Nanobody variants against an SH2 domain-containing protein from Portuninae

Target sequence, possibly a single domain of the protein: MSGEDGMFLIRPSTKSGDPLTLVLNLEKHLYNINIRQRPDSLFALGKEKAQEKAFSSLDELVITYTTEPIKLENGKMAFLKHSPSKTRLQ

Starting nanobody, numbered sequentially along the chain: QVQLVESGGGLVQAGGSLRLSCAASGSTSSIRIMGWYRQAPGKQRELVAAITRGGSTVYADSVKGRFTISRGNAKNTVYLQMNSLSVEDTAVYYCAAIVMTIEGGSGGYRYGSYWGQGTQVTVSS

Here is the predicted structure of the unmutated complex.
Amino acid sequence: MSGEDGMFLIRPSTKSGDPLTLVLNLEKHLYNINIRQRPDSLFALGKEKAQEKAFSSLDELVITYTTEPIKLENGKMAFLKHSPSKTRLQ
Amino acid sequence: QVQLVESGGGLVQAGGSLRLSCAASGSTSSIRIMGWYRQAPGKQRELVAAITRGGSTVYADSVKGRFTISRGNAKNTVYLQMNSLSVEDTAVYYCAAIVMTIEGGSGGYRYGSYWGQGTQVTVSS
Repeated sequence: MSGEDGMFLIRPSTKSGDPLTLVLNLEKHLYNINIRQRPDSLFALGKEKAQEKAFSSLDELVITYTTEPIKLENGKMAFLKHSPSKTRLQ
Repeated sequence: QVQLVESGGGLVQAGGSLRLSCAASGSTSSIRIMGWYRQAPGKQRELVAAITRGGSTVYADSVKGRFTISRGNAKNTVYLQMNSLSVEDTAVYYCAAIVMTIEGGSGGYRYGSYWGQGTQVTVSS
């Protein structure tokens, strides 16, 4: 995957039992962030924490993080960006 | 391909209201999210409001309680009702259609966007 900061895709997770992974480009590095499905069936991004944001759909997760930052493990902040449909990630 | 046509922009006094409309045409069955973004001069484009195919909505904090996004049934049209407008709402408003596509055999998803040409909203004091 290449592109500008904030470009992303969502893929099936490679680990057994995990549903999905968000792959995010920031400063020419790819970050893999788990998308968990909680026992209440809501989606949540990243490691489990108290009072985390949870979403009824992937679409809701995606639109939320276009204007709210994702805090990466290294402390950097990223926002999801929707590329024009002509400029797609591989 | 998706094409978007905005309407409803214009000049309005502070405290007034406007209703923006956006109609999508083309390959509209793939649209998962429709929304409104705005860009004021010298500022970055920001999300105003968005609505998912399932009806869930999000709003920027600056417009909560004043703006309402809605969809027409069975139509690929979204509306933005803007009430209690202030000069800070002056911007070009863009309709966006966000599509999710499945890439390759692995089932990965990509979220791409189509944008309208924008409609000017100007709020006078």

All structures and outcomes were computed rather than measured, each effect coming from a comparison of how predicted interfaces scored.

1. V58Y, in CDR2, left predicted binding unchanged, and the starting design remained the parent. Val58 had packed on the target's helical Ile63. The larger tyrosine also reached Thr64 and Glu60, hydrogen bonding to the latter's backbone. The pose shifted and binder Tyr37, Ala50 and Tyr111 gained contacts, but these brought no net benefit.

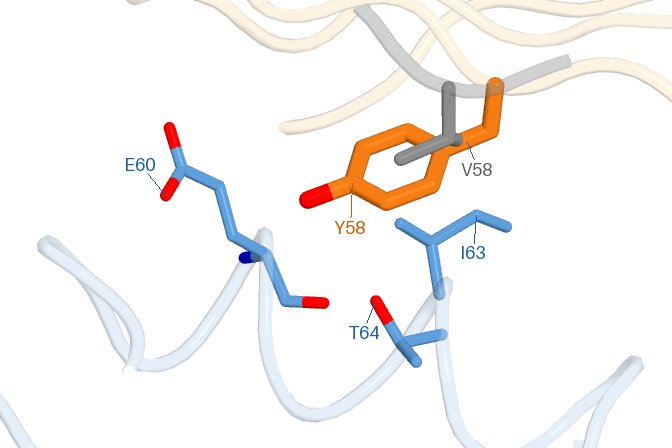
V58Y with target Glu60, Ile63 and Thr64, showing the old side chain in gray, the new one in orange and target residues in blue. Only one of the repeated predictions is pictured each time, with dashes for its possible hydrogen bonds; the discussion ignores those that don't recur across predictions.

2. Y111N, in CDR3, reduced predicted binding and was dropped. Tyr111 had packed against target Phe8 and Val62 and hydrogen bonded to Asp59. The asparagine design could not be placed reliably, perhaps because a short amide could neither cover that hydrophobic surface nor reach the aspartate.

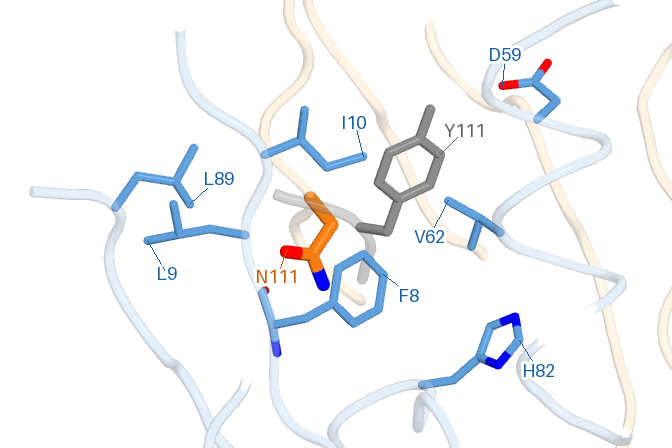
Y111N among target residues including Phe8, Asp59 and Val62.

3. With Y109S, also in CDR3, predicted binding was far weaker, and the parent was kept. Tyr109 had formed a main-chain hydrogen bond with target Ile10 while packing on Ile10 and Leu58. No dependable pose emerged with serine. Since serine can make the same backbone bond, the likely loss was side-chain packing.

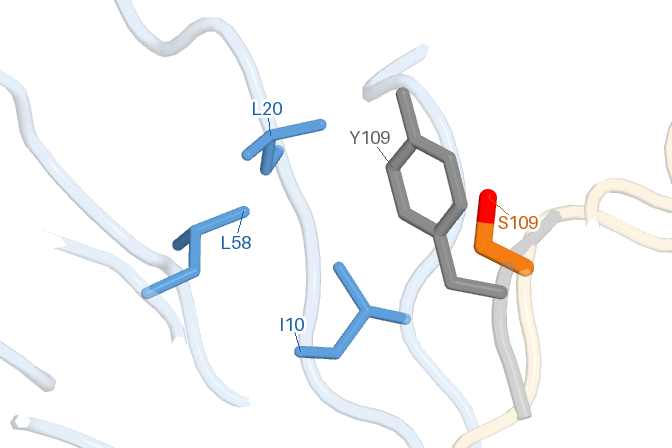
Y109S beside target Ile10, Leu20 and Leu58.

4. Y109R improved predicted binding, and this design became the parent. Arginine kept the backbone bond to target Ile10 and the packing on Leu58, though not the packing on Ile10; its long aliphatic stem plausibly stood in for the ring. Elsewhere, binder Tyr37 gained a hydrogen bond to target His82, binder Ala50 met target Ile63, and binder Tyr111 formed a backbone bond with target Ser83. The same additions had appeared with V58Y without benefit, so they did not fully explain the gain.

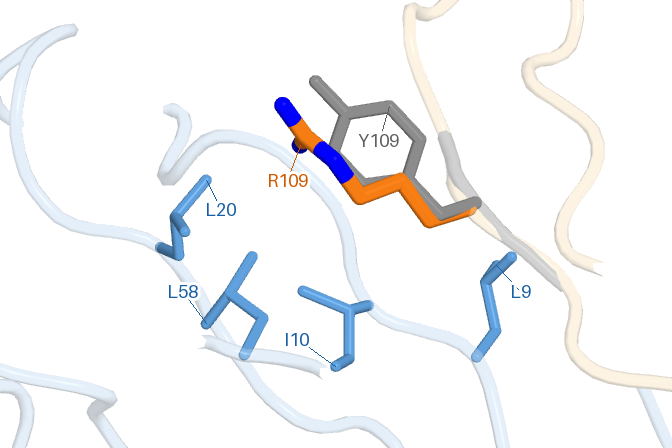
Y109R with target Leu9, Ile10, Leu20 and Leu58.

5. The R109G design scored far below the new parent and was discarded. Its pose was uncertain. Glycine left no side chain to lie against target Leu58, and its flexibility may have loosened the backbone pairing with Ile10. Together with serine, it suggested that this position needed a substantial side chain.

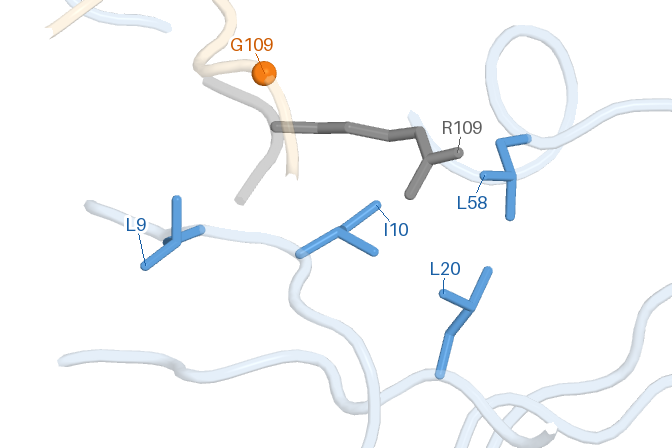
R109G laid onto the parent's pose, with target Leu9, Ile10, Leu20 and Leu58.

6. S56N, in the binder's CDR2, made no appreciable difference to predicted binding and was not retained. Both residues rested against target Glu60, and asparagine added a hydrogen bond to the target's own Ser56. That bond may have done little more than replace one to water.

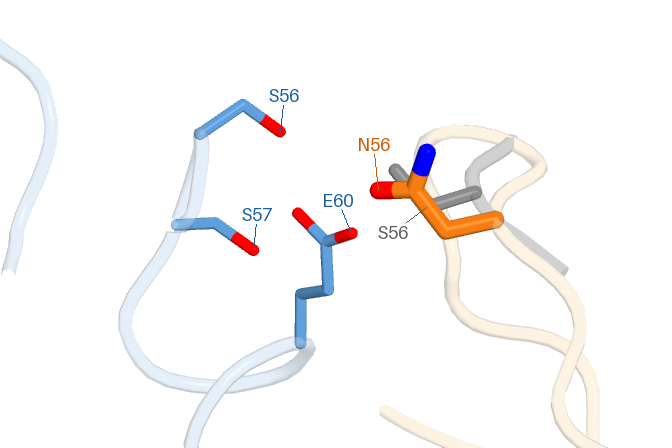
Binder replacement S56N near target Ser56, Ser57 and Glu60.

7. The modelled interaction got stronger with G112Y, in CDR3, and the replacement was carried forward. Glycine had only grazed His82, Ser83 and Ser85 in a target loop, whereas tyrosine packed against Ser83 and Ser85. The added surface apparently outweighed the contacts that binder Tyr37 and Ser113 lost with target His82.

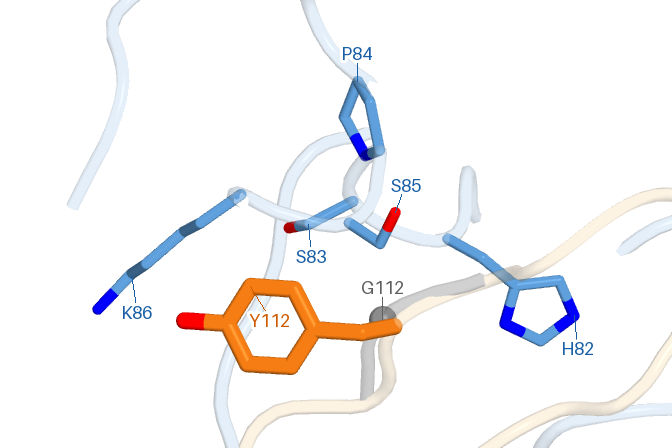
G112Y alongside the target stretch from His82 to Lys86.

8. Y111F was expected to reduce affinity, so tyrosine stayed. Phenylalanine preserved the packing on target Phe8 and Val62 and the backbone bond to Ser83, but lost the hydrogen bond to Asp59. Because the residues differ only by a hydroxyl, this pointed to a useful role for that group's bond to the acidic side chain.

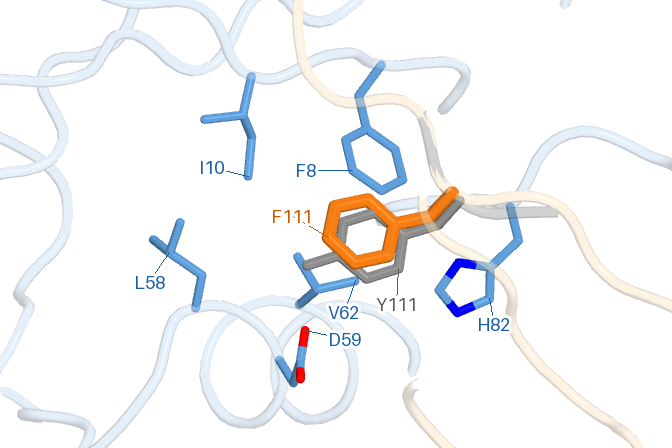
Y111F with nearby target residues, including Phe8, Asp59 and Val62.

9. Predicted binding was stronger after G108I, in CDR3, which joined Y109R and G112Y in the parent. Glycine had made only marginal contact with target Ile10 and Arg11. Isoleucine settled against Leu9 on the same strand, and this pairing of hydrophobic side chains probably supplied the gain. A beta-branched residue may also have favored an extended backbone here.

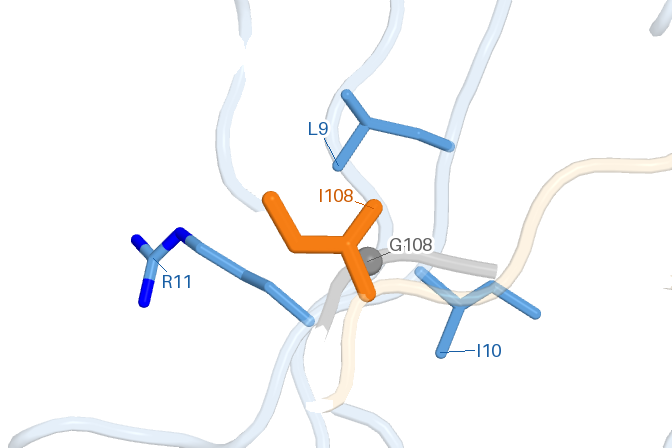
G108I next to target Leu9, Ile10 and Arg11.

10. The S56V design scored level with the parent and was set aside. Valine lay against target Glu60, as the binder's serine had. With serine, asparagine and valine behaving alike, this CDR2 position seemed largely indifferent to polarity.

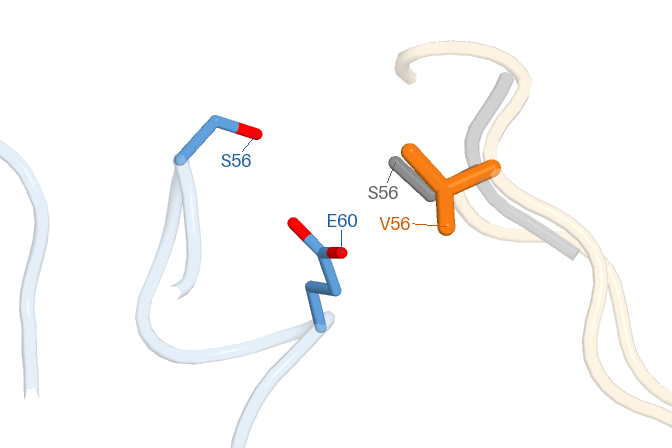
Binder replacement S56V with target Ser56 and Glu60.

11. Y112Q left predicted binding about the same, and Tyr112 was kept. In the parent, the ring covered target Ser83, Ser85 and Lys86, while glutamine merely brushed Ser83. Binder Ser56 gained a hydrogen bond to target Glu60, and framework Leu47 lost contact with target Ile63. The ring's packing thus looked dispensable, and the earlier gain may have come partly from replacing a flexible glycine.

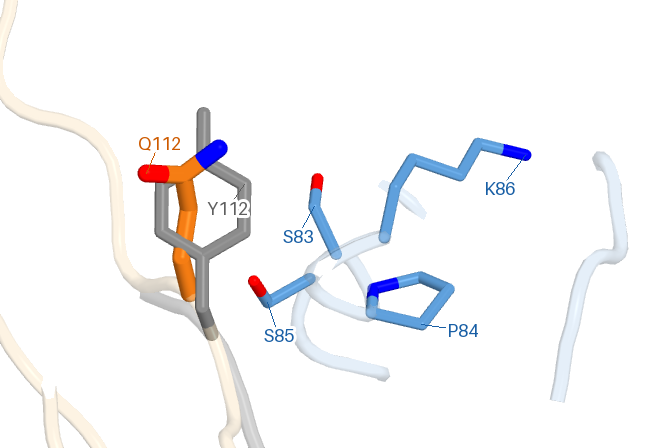
Y112Q beside target Ser83, Pro84, Ser85 and Lys86.

12. With A50I, in CDR2, the modelled interaction got weaker, and alanine was retained. Either residue packed on target Ile63. Binder Thr52 and Val58 picked up contacts with target Ile63 and Thr67, respectively, but binder Leu47 lost its contact with Ile63. That loss had been tolerated with Y112Q, so crowding by the branched side chain against the helix seemed a likelier cause.

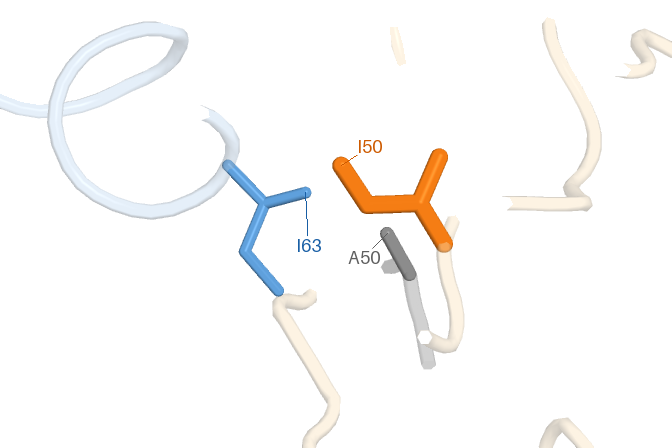
A50I facing target Ile63.

13. R109K had a neutral effect on predicted binding and was not adopted. Lysine maintained the backbone bond with target Ile10 and leaned on Leu58, whereas arginine in this parent leaned on Ile10. Both offer a long hydrocarbon stem, consistent with a need to reach these hydrophobic residues.

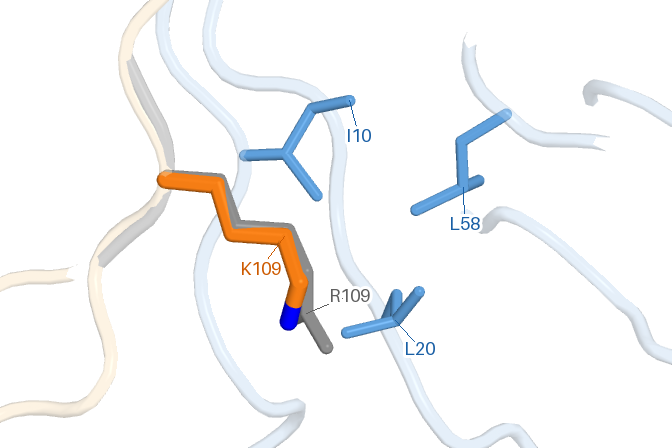
R109K with target Ile10, Leu20 and Leu58.

14. Predicted binding was unchanged by S113L, in CDR3, and the parent stood. Leucine gave up serine's side-chain hydrogen bond to the backbone of target Ser83 and packed on His82 instead. The main-chain bonds to target Ser83 and Ser85 persisted and probably mattered more than the side chain's identity.

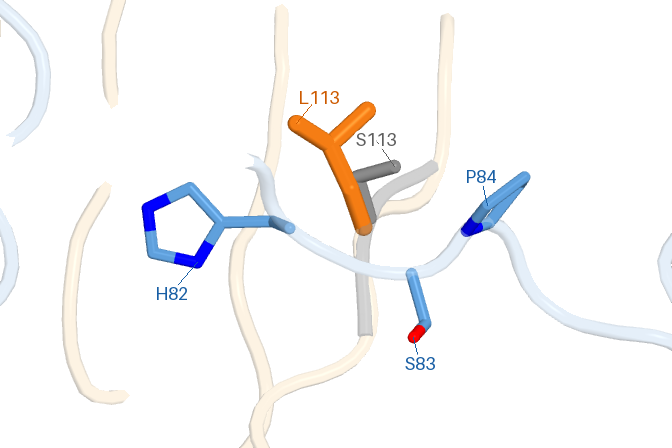
S113L near target His82, Ser83 and Pro84.

15. Y112T scored on a par with the parent and was not carried forward. Of tyrosine's target partners, Ser83, Ser85 and Lys86, threonine kept only Ser85. Binder Thr52 gained contact with target Ile63 as binder Leu47 lost it, and binder Arg110 came away from target Leu9. As with glutamine, a smaller side chain appeared sufficient here.

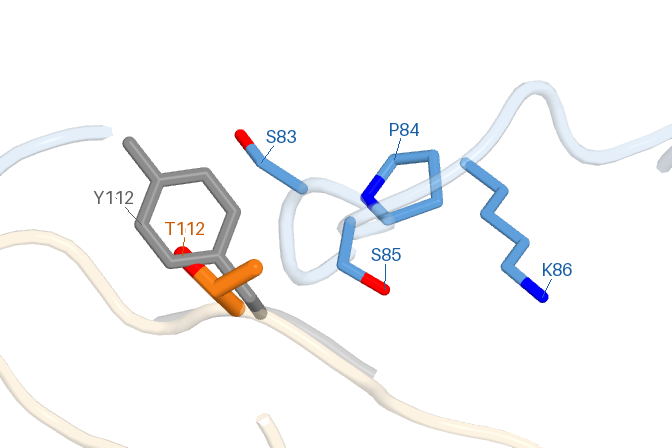
Y112T alongside target Ser83, Pro84, Ser85 and Lys86.

16. The modelled interaction held steady with Y114H, at the end of CDR3, so tyrosine remained. Histidine packed on target Ser85 just as tyrosine had, suggesting that neither the larger ring nor its hydroxyl was needed.

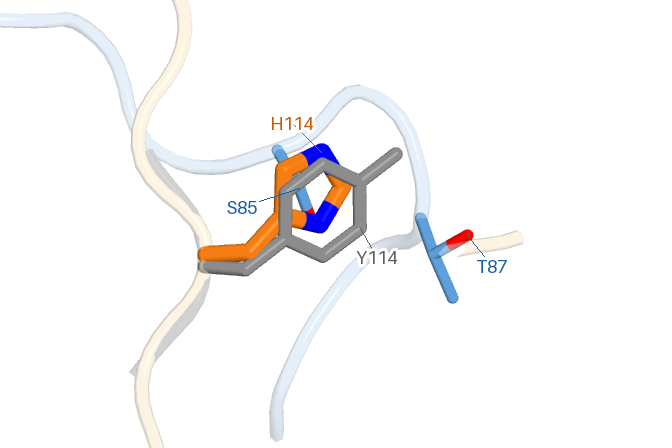
Y114H with target Ser85 and Thr87.

17. Y111R greatly reduced predicted binding and was rejected. Tyrosine had engaged target Phe8, Val62, Asp59 and the Ser83 backbone, while the arginine design gave no trustworthy pose. Arginine could in principle pair with Asp59, but a flexible, charged chain was presumably a poor substitute for a ring against Phe8 and Val62.

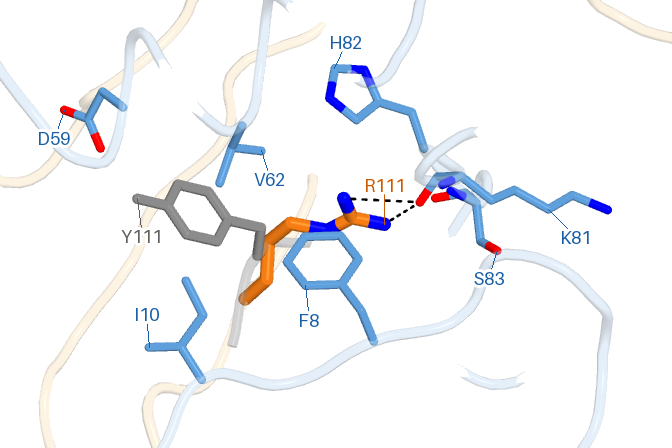
Y111R among target residues including Phe8, Asp59, Val62 and Ser83.

18. With Y114L, predicted binding was essentially the same, and the parent was kept. Leucine preserved the contact with target Ser85. Taken with the histidine design, this implied that the position did not require an aromatic residue.

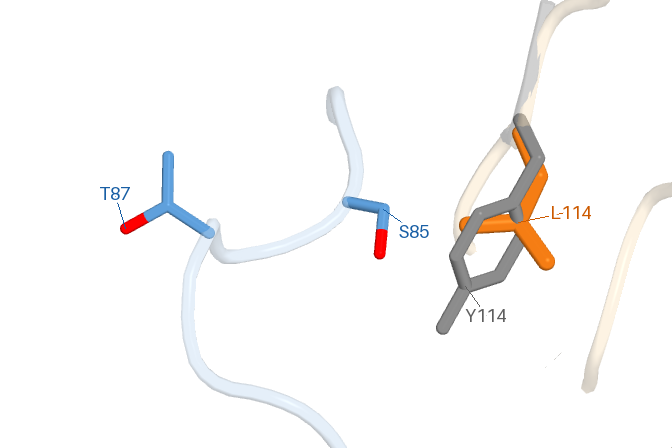
Y114L next to target Ser85 and Thr87.

19. G107F, in CDR3, was expected neither to enhance nor to reduce affinity, and glycine stayed. It had scarcely reached target Ile10 and Pro12, whereas phenylalanine rested on Pro12. Aromatic rings often pack well against proline, and the contacts did not explain why this one added nothing.

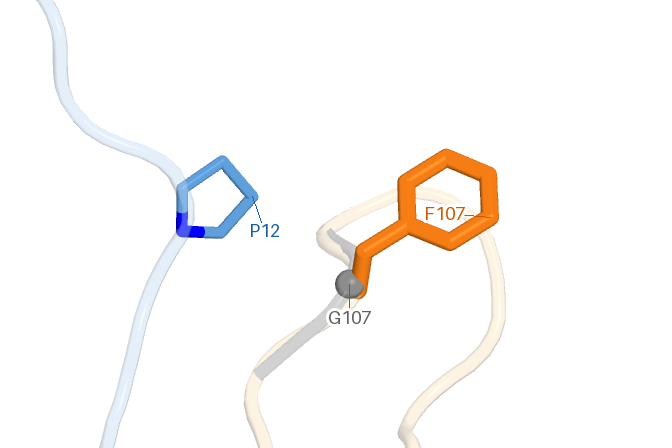
G107F beside target Pro12.

The best design was that of step 9, carrying G108I, Y109R and G112Y. It scored far above the start, and its interface was predicted with confidence.

Final sequence: QVQLVESGGGLVQAGGSLRLSCAASGSTSSIRIMGWYRQAPGKQRELVAAITRGGSTVYADSVKGRFTISRGNAKNTVYLQMNSLSVEDTAVYYCAAIVMTIEGGSGIRRYYSYWGQGTQVTVSS

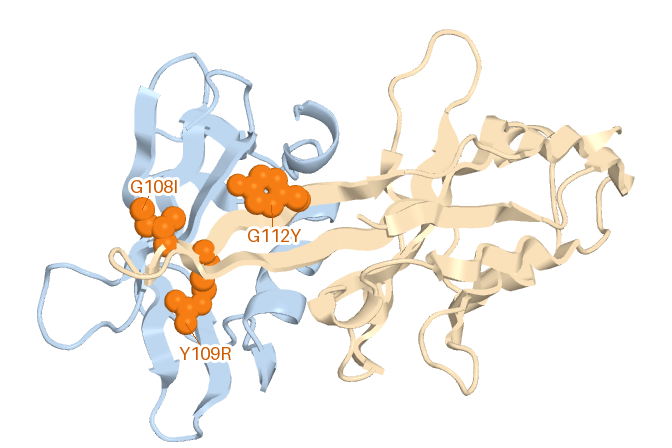
The whole final complex, with the target in pale blue, the binder in pale orange and the side chains that differ from the start as orange spheres.

The predictions favored a CDR3 that bridged the target's Phe8 to Ile10 strand and its His82 to Ser85 loop, with backbone hydrogen bonds from binder positions 109, 111 and 113. Position 111 called for tyrosine, with its ring on target Phe8 and Val62 and its hydroxyl on Asp59. Position 109 needed a long side chain: arginine outscored tyrosine, and lysine matched arginine. Hydrophobic isoleucine was preferred to glycine at 108, against target Leu9. At 112, tyrosine outscored glycine, and glutamine or threonine served about equally well.

Against the target helix, the favored design kept the salt bridge from binder Arg32 to target Asp59 and gathered binder Ile33, Leu47, Val58 and a small Ala50 around target Ile63. Binder positions 56, 58, 107, 113 and 114 accepted the replacements tried without predicted gain, even where contacts were added. The changes to avoid, by these predictions, were serine or glycine at 109, the added bulk of isoleucine at 50, and loss of either the ring or the hydroxyl of Tyr111.